A tryptophan, set in a loop with phenylalanines and a tyrosine nearby, is the most distinctive residue of the site on our target, a DUF6318 family protein from Nocardioides. The binder is a 70-residue minibinder that lays two helices against it.

Target sequence: MRQHLAYAAAGAVVLALAGCGDDPEPQVADPTSTPSSSSSPSKSAAAEKEPWEKKTPEGAMAFSERWVSEFSTAFTTGHTEALKAASQASCATCDSFINLIDDVYKNGGTIEGNPWKLQDPAWSAPNGAAGTVAVTGTMRVPAQTITRTGVPPSTAPPTEQPYIFELEWTRDAWRVSRLLRDSQ

Starting binder: MDDDFDDNIFEQLIYAIFKQRFESLLKKSGGDDAGRKKIKKKLKKFYKKYISRMKKEQKEYNYRRRLRRQ

In silico complex, binder last:
Amino acid sequence: MRQHLAYAAAGAVVLALAGCGDDPEPQVADPTSTPSSSSSPSKSAAAEKEPWEKKTPEGAMAFSERWVSEFSTAFTTGHTEALKAASQASCATCDSFINLIDDVYKNGGTIEGNPWKLQDPAWSAPNGAAGTVAVTGTMRVPAQTITRTGVPPSTAPPTEQPYIFELEWTRDAWRVSRLLRDSQ
Amino acid sequence: MDDDFDDNIFEQLIYAIFKQRFESLLKKSGGDDAGRKKIKKKLKKFYKKYISRMKKEQKEYNYRRRLRRQ
């Protein structure tokens, strides 16, 4: 049973390969020659992208707004998967907060606060790194409170500051590569 | 500790988390002087782990930006 079935499977594989043939390249001319079919399906897929999924200035700005929303969600829920997927490992602030949020919740803490908002996102001149773009905007952060049973709560006050999002387009998606205060 | 934090949003958040973590660890240790020193060393490493990379990245960006303006 064991040895015989192995050979039977190999035999079927040989027949399948011989049937298809690696050389039926006359086909190269006929099956791929139907121009109408190849163009139509591609257009449908492109039309279904969300704004932040587009490789455009508007897409970059929409992505930056979404990143802020995902950060705020991670902060108040402890779930960092979306934030991590939207961030490059090279982003110091991204990496620090993914790990910090994880640490707070694993140690029995919670974070509460109203959602964050990126106001007035704007496309900015690239900051010199090849393949990156920049979005500027004002980050509005409501008060955030860290709580843990038996310990007085700690509150970061509400604040509003200008920031720079350096973004990279990799694997068909935007990702934050640096997040920097715009202090000049 | 307070002197090392500025008004940057992310540094303020790290300070709030750090402060809460310090109080929690102090409560668990019973608050004696030897325990406080050990906790302080651990929290300094925690601060350096999460803050120093951010500050270095920001300083490098500010420095290069000023060079380009000259």
């Amino acid at each position: 049973m064991r040895q015989h079935l192995a050979y039977a499977a190999a035999g079927a594989v040989v027949l399948a390969l011989a049937g298809c043939g690696d050389d039926p390249e006359p086909q190269v001319a006929d099956p791929t020659s139907t121009p109408s079919s190849s163009s139509s399906p591609s257009k449908s897929a492109a039309a279904e992208k969300e704004p932040w999924e587009k490789k455009t200035p508007e897409g970059a700005m929409a992505f930056s707004e979404r990143w802020v929303s995902e950060f705020s969600t991670a902060f108040t829920t402890g779930h960092t998967e979306a934030l991590k997927a939207a961030s490059q490992a090279s982003c110091a602030t991204c990496d620090s907060f993914i790990n910090l949020i994880d640490d707070v919740y694993k140690n029995g803490g919670t974070i509460e606060g109203n959602p964050w908002k990126l106001q007035d996102p704007a496309w900015s001149a690239p900051n010199g790194a090849a393949g990156t773009v920049a979005v500027t905007g004002t980050m509005r952060v409501p008060a955030q409170t860290i709580t843990r049973t038996g310990v007085p709560p700690s509150t970061a006050p509400p604040t509003e500051q200008p920031y720079i999002f350096e973004l990279e387009w990799t694997r068909d998606a935007w990702r934050v590569s640096r997040l920097l205060r715009d202090s000049q | 500790m307070d002197d090392d934090f500025d008004d940057n949003i992310f540094e303020q958040l790290i300070y709030a988390i750090f402060k809460q973590r310090f109080e929690s660890l102090l409560k668990k240790s019973g608050g004696d002087d030897a325990g406080r020193k050990k906790i302080k060393k651990k929290l300094k490493k925690f601060y350096k782990k999460y803050i120093s990379r951010m500050k270095k990245e920001q300083k490098e960006y500010n420095y290069r930006r000023r060079l380009r303006r000259q």

However plausible they look, all structures and binding effects here are computed, not measured. Each mutant is built on the template, the best design so far, and compared with it. Mutations are always in the binder, and residues numbered above 70 always belong to the target.

## Phe10→Arg/Asn62→His

The predicted effect of Phe10→Arg/Asn62→His on affinity is severely detrimental. Binder Phe10, in the first helix, sits in a hydrophobic pocket lined by target Phe71, Phe97, Trp116, Met139 and Tyr163. Arginine finds no stable contact, while His62 in the second helix gains a hydrogen bond to the target's Arg181 backbone. Emptying the pocket is the likely cause, although the mutations are not tested separately.

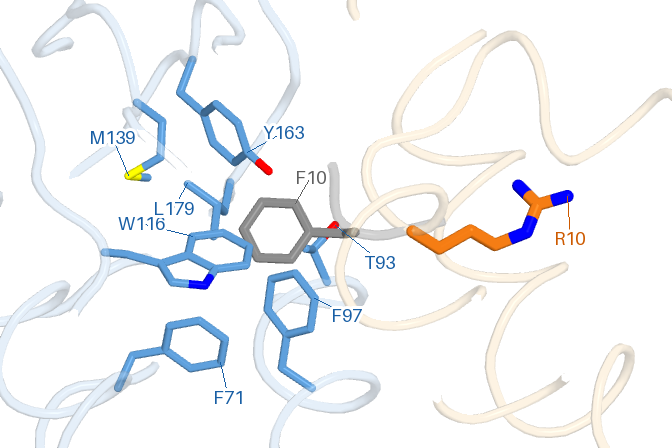
Phe10→Arg with target Phe71, Phe97, Trp116 and Tyr163; close-ups show the old side chain gray, the new one orange and target residues blue. Only one of the repeated predictions is pictured each time, with dashes for its possible hydrogen bonds; the discussion ignores those that don't recur across predictions.

## Leu13→Gln

Judged against the template, the Leu13→Gln mutant's predicted hold on the target is looser. Binder Leu13 lies a turn beyond Phe10, against target Phe75, Phe97 and Trp116. Glutamine still reaches these rings and hydrogen-bonds to Gln144, but that probably does not repay the cost of putting an amide in greasy surroundings.

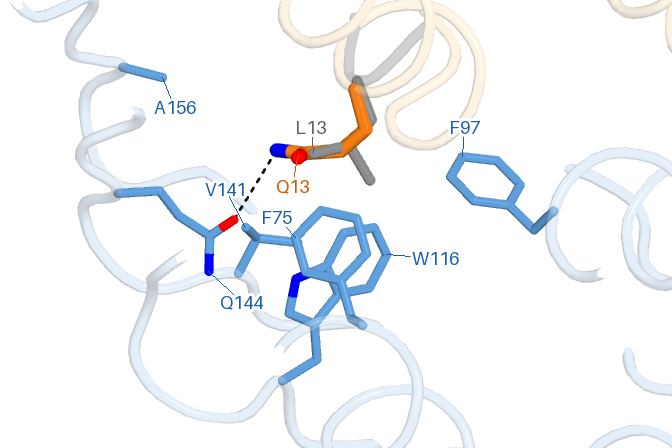
Leu13→Gln with target Phe75, Phe97, Trp116 and Gln144.

## Glu60→Asp

With Glu60→Asp, predicted binding is comparable. Binder Glu60, in the second helix, has no lasting partner, whereas aspartate forms a salt bridge with target Arg178. Such pairs often gain little when they compete with water, and the template keeps glutamate.

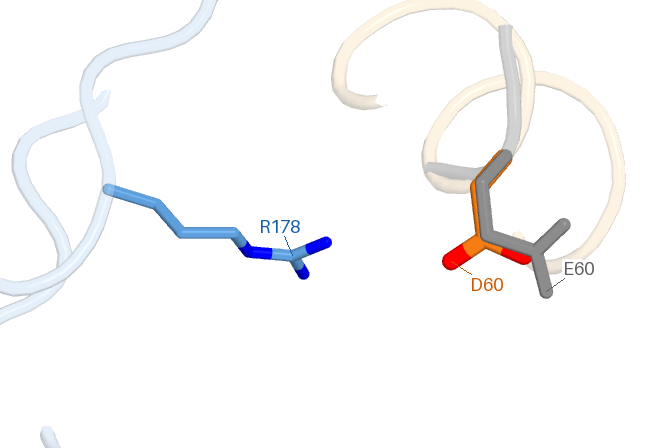
Glu60→Asp with target Arg178.

## Arg21→Tyr/Glu57→Trp

If Arg21→Tyr/Glu57→Trp were made, binding would probably be badly compromised. In the template, binder Arg21 pairs with target Asp103, and Glu57 rests against Ala92 and Arg178. The mutant cannot be placed reliably on the target, so there are no new contacts to read. Swapping charges for bulky rings in both helices may be too much, but neither mutation can be singled out.

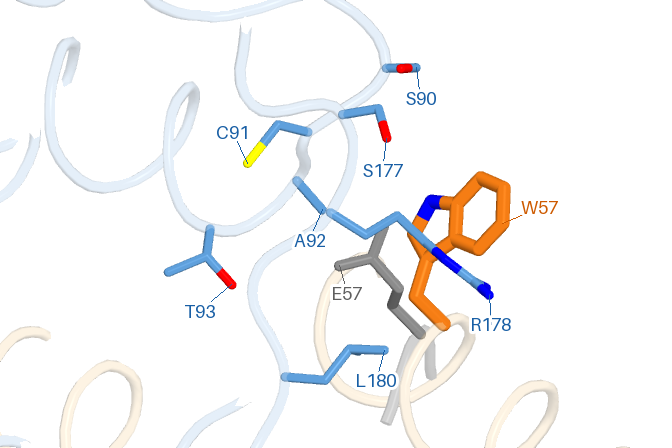
Glu57→Trp with target Ala92, Thr93, Arg178 and Leu180.

## Asp7→Trp

Modeled here is Asp7→Trp, which appears to leave binding unaffected. Binder Asp7, in the loop before the first helix, has a salt bridge to target Arg181 and a backbone hydrogen bond to Gln161. Tryptophan keeps the backbone bond, and neighboring Asp6 takes over the salt bridge, which may explain the tolerance. Asp7 stays.

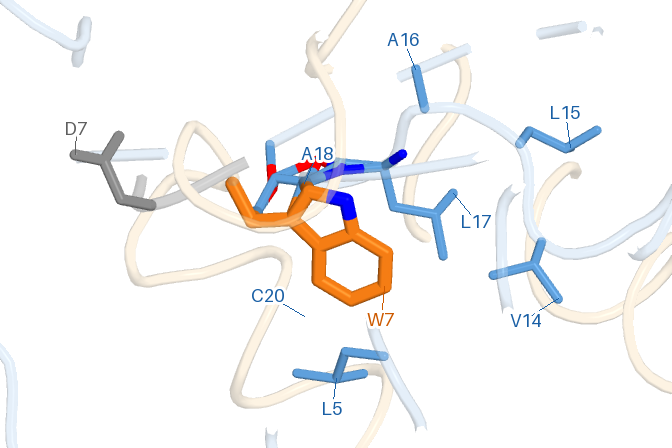
Asp7→Trp, with the old binder laid onto the new pose and target Leu5, Val14, Leu15 and Leu17 drawn.

## Ala16→Ser

The expected effect of Ala16→Ser on affinity is detrimental. Binder Ala16 rests its methyl against target Ala156 and hydrogen-bonds through its backbone to Ser154. Serine holds neither contact, and binder Ile17 loses Val104. A hydroxyl seems ill suited to this close, nonpolar fit.

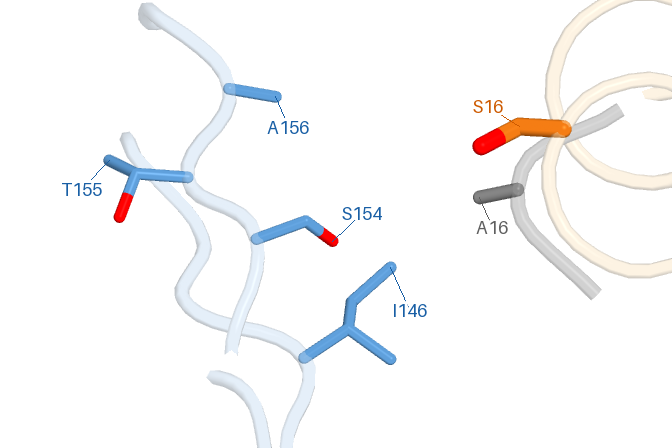
Ala16→Ser with target Ile146, Ser154 and Ala156.

## Gln20→Ser

Against the template, Gln20→Ser has a firmer predicted hold and becomes the new template. Binder Gln20 spreads across the target from Ile146 to Ser154. Serine keeps only the Ile146 contact and the hydrogen bond to Arg148, while binder Arg21 settles against Arg148 and Tyr47 reaches Leu100. A smaller polar residue may let the helices seat better.

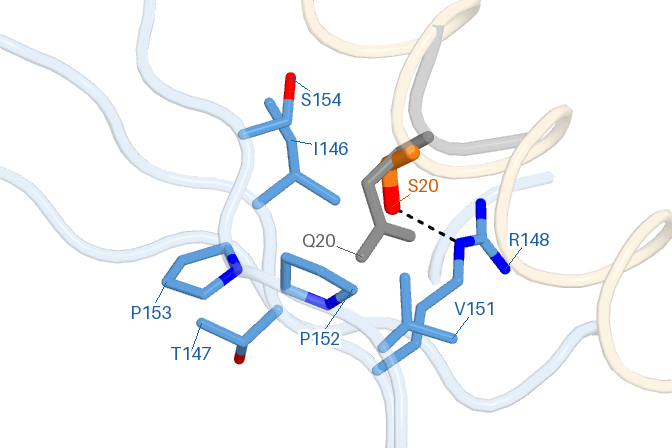
Gln20→Ser with target Ile146, Arg148, Val151 and Ser154.

## Gln58→Ala

If Gln58→Ala is made, binding is likely to be much poorer. Binder Gln58 lies along target Leu180 and Arg181 and hydrogen-bonds to the latter's backbone. Alanine only grazes Leu180, and the binder shifts position. I infer that glutamine's reach and amide pin the second helix to this strand.

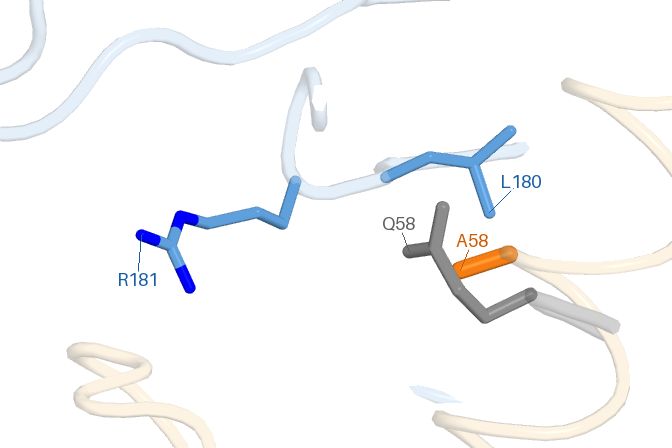
Gln58→Ala with target Leu180 and Arg181.

## Ser20→Ile

Were Ser20→Ile made, binding would probably be seriously compromised. Isoleucine touches more of the target than serine, including Val151 and Ser154, but cannot hydrogen-bond to Arg148, and binder Ala16 loses its contacts. Glutamine and serine both make that bond, so polarity seems important here, with small size an added advantage.

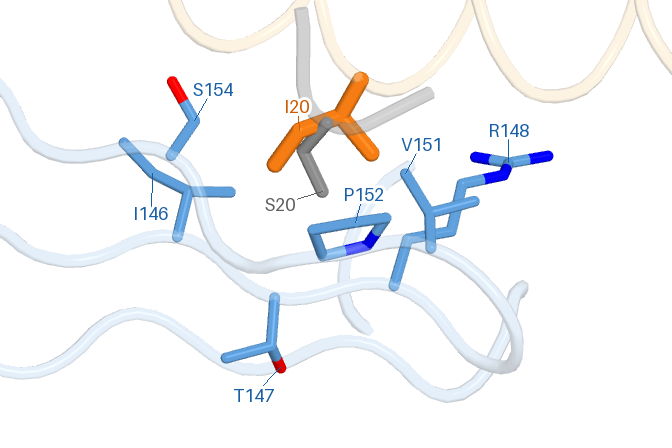
Ser20→Ile with target Ile146, Arg148, Val151 and Ser154.

## Lys19→Leu/Arg21→His

In the model, Lys19→Leu/Arg21→His appears to impair binding greatly. Binder Lys19 only brushes target Ser154, and leucine holds no contact. His21 loses arginine's salt bridge to Asp103, and farther off, binder Asp7 and Ile9 lose their backbone bonds to Gln161. The missing salt bridge is the natural suspect, though the mutations come together.

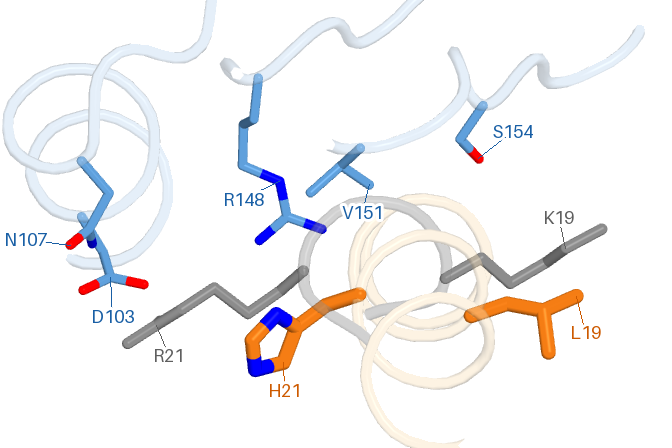
Lys19→Leu/Arg21→His with target Asp103, Asn107, Arg148 and Ser154.

## Ala16→Pro/Lys19→Arg

For Ala16→Pro/Lys19→Arg, the computed effect on affinity is strongly detrimental. Binder Pro16 loses alanine's hold on target Ser154 and Ala156, and Arg19 finds no partner. Phe10 and Leu13 also give up some hydrophobic contacts. Proline lacks a backbone NH and may distort the helix midway, but its share of the loss is not isolated.

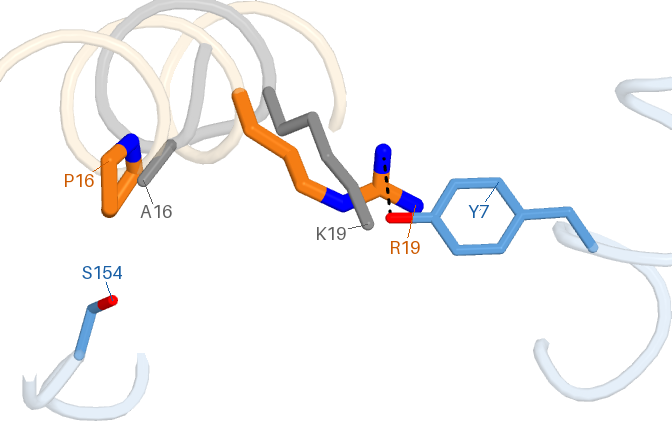
Ala16→Pro/Lys19→Arg, with the old binder laid onto the new pose and target Tyr7 and Ser154 drawn.

## Ile9→Tyr

The Ile9→Tyr mutant's modeled hold is neither firmer nor looser than the template's. Binder Ile9, at the start of the first helix, touches target Trp116, Met139, Val141 and Tyr163. Tyrosine keeps Val141 but turns toward Ala156 and Pro157, hydrogen-bonding to their backbone. It looks like an even trade, and isoleucine stays.

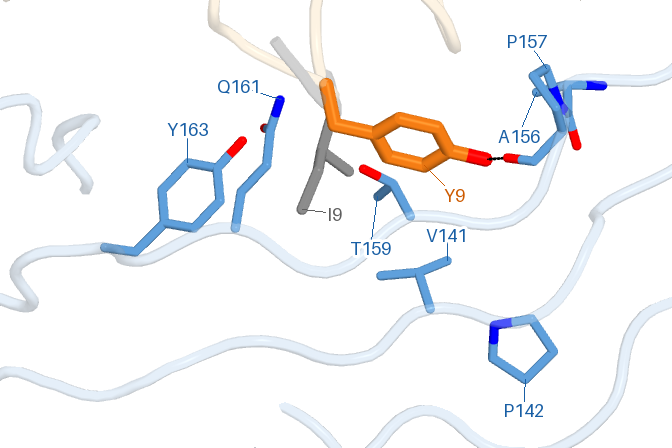
Ile9→Tyr with target Val141, Ala156, Pro157 and Tyr163.

## Met54→Leu

With Met54→Leu, binding is likely to be comparable. Binder Met54, in the second helix, leans on target Ala92 and Thr93, which leucine only skims. Binder Ile17 and Phe18 gain Leu100 as Tyr47 loses it. These changes may cancel, and the template is unchanged.

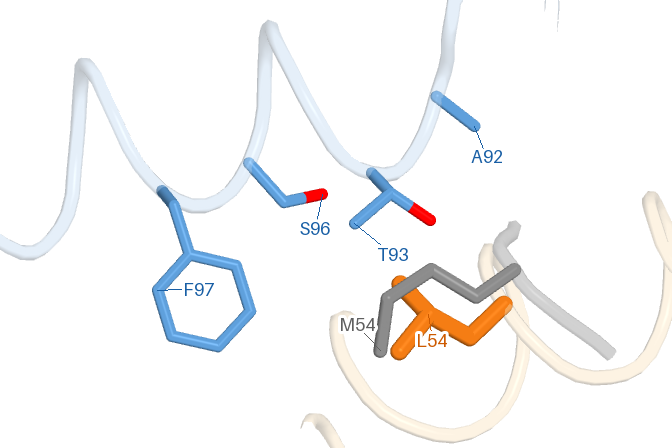
Met54→Leu with target Ala92, Thr93 and Ser96.

## Ile9→Pro/Met54→Leu

If Ile9→Pro/Met54→Leu were made, binding would probably be improved, so this mutant becomes the template. Binder Pro9 gives up isoleucine's backbone bonds to target Gln161 and Tyr163 but still nestles against both, along with Trp116 and Val141. Leu54 rests on Thr93, and binder Asp6 gains a salt bridge to Arg181. Proline is generally comfortable at the start of a helix. Leu54 alone made no predicted difference, but proline is not tested alone, so the gain belongs to the pair.

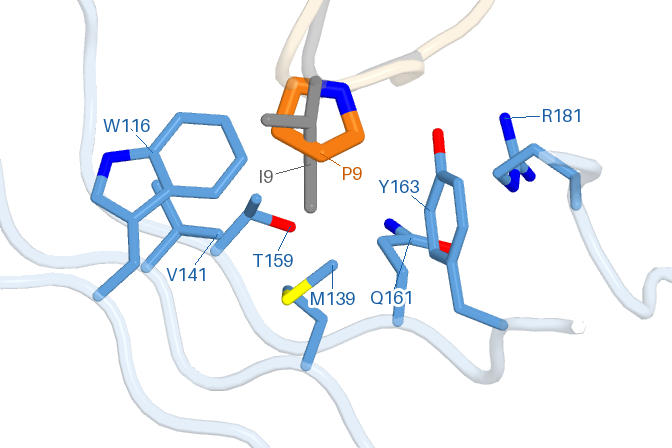
Ile9→Pro with target Trp116, Val141, Gln161 and Tyr163.

## Asp7→Asn

Asp7→Asn, as modeled, appears to leave binding unaffected. Binder Asp7 now makes only glancing contact, with Asp6 supplying the charge for target Arg181. Asparagine adds a backbone hydrogen bond to that arginine but is not kept. As with tryptophan, this side chain seems to matter little.

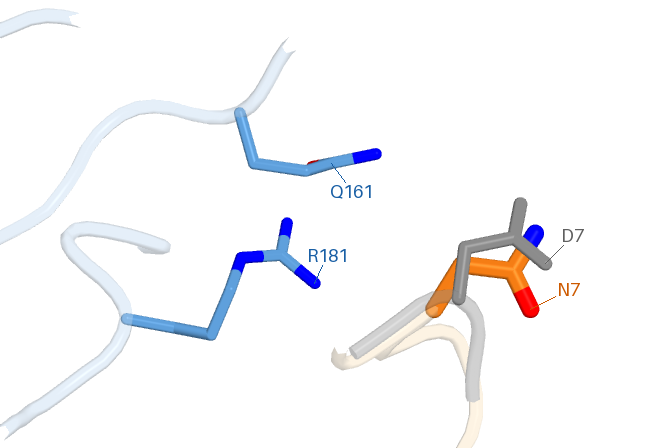
Asp7→Asn with target Gln161 and Arg181.

## Glu57→Asp

No effect on affinity is expected from Glu57→Asp. Binder Glu57 hydrogen-bonds to the backbone of target Ala92 and lies against Arg178. The shorter aspartate keeps only Arg178, suggesting that the Ala92 bond is dispensable. Glutamate stays.

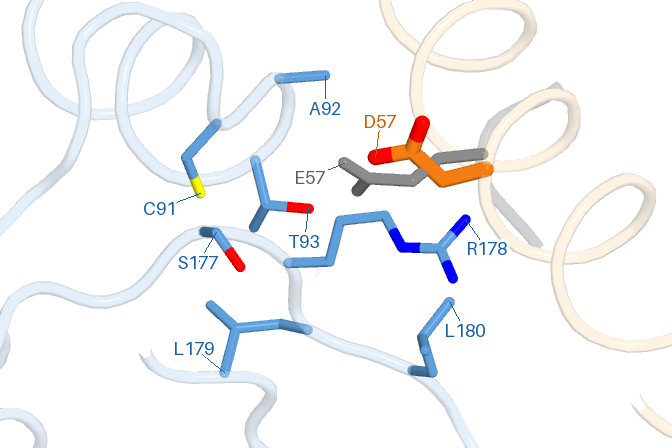
Glu57→Asp with target Ala92 and Arg178.

## Pro9→Tyr

Judged against the template, Pro9→Tyr has much the same predicted hold. Binder Tyr9 leaves target Trp116, again reaches Ala156 and Pro157, and restores the backbone bonds to Gln161 and Tyr163. Proline stays, but the tie suggests it is not uniquely suited here, and the contacts do not fully explain the earlier gain.

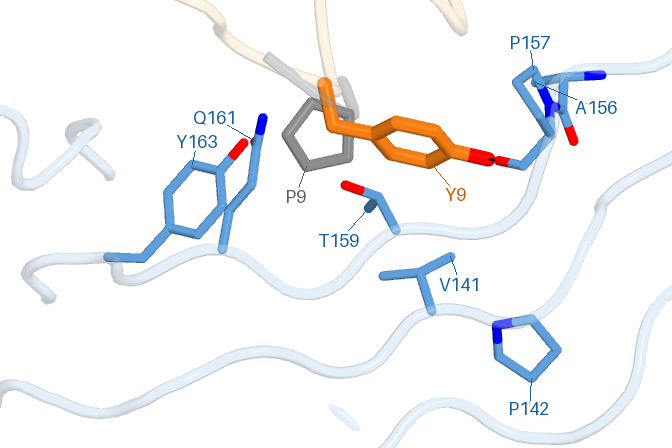
Pro9→Tyr with target Ala156, Pro157, Gln161 and Tyr163.

## Lys19→Gln

If Lys19→Gln is made, binding is likely to be comparable, and lysine is retained. Both binder side chains merely brush target Ser154. The charge seems dispensable, which points, without proof, to positions 21 and 16 as the trouble in the double mutants involving Lys19.

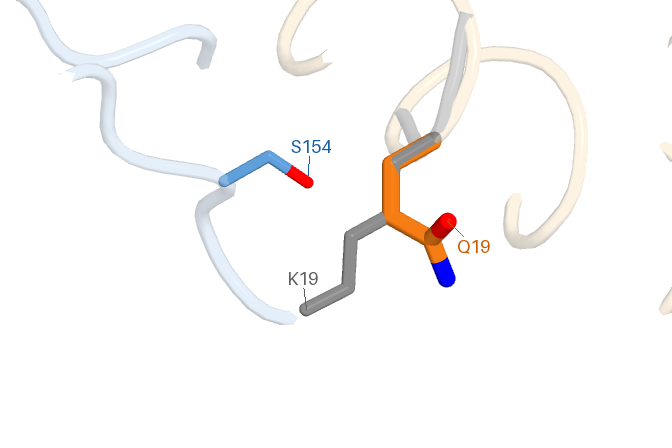
Lys19→Gln with target Ser154.

## What this target wants

The best design carries Ile9→Pro/Gln20→Ser/Met54→Leu. It has a confidently modeled interface and is predicted to bind far better than the starting binder.

Final binder: MDDDFDDNPFEQLIYAIFKSRFESLLKKSGGDDAGRKKIKKKLKKFYKKYISRLKKEQKEYNYRRRLRRQ

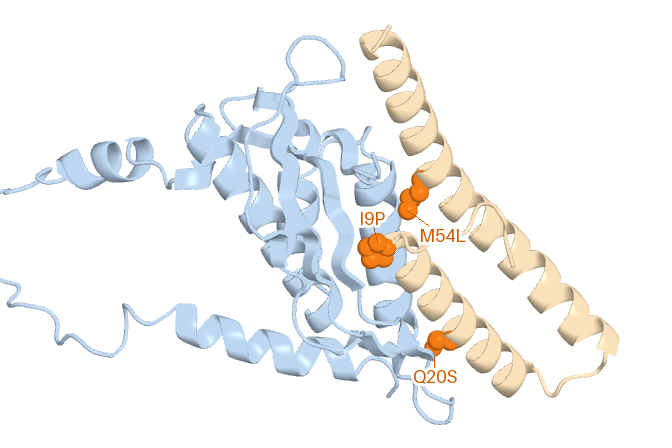
The final complex, target pale blue and binder pale orange, with side chains that differ from the start as orange spheres.

The predictions favor a hydrophobic face on the binder's first helix, with an aromatic Phe10 in the pocket around target Trp116, a nonpolar Leu13 beside it and a small Ala16 against Ala156. Ile14 and Ile17 extend this face over target Phe97, Leu100 and Val104, though neither is mutated here. Farther along, they favor a small hydrogen-bonding residue at position 20 for Arg148 and, less certainly, arginine at 21 for Asp103. On the second helix, Gln58 appears to anchor the binder to the target's Arg181 backbone.

Binder positions 7, 9, 19, 54, 57 and 60 tolerate at least some substitution in the models. The predictions argue against polar or charged groups in the hydrophobic face, a branched hydrophobe at 20, truncation at 58 and, probably, proline in the middle of the first helix.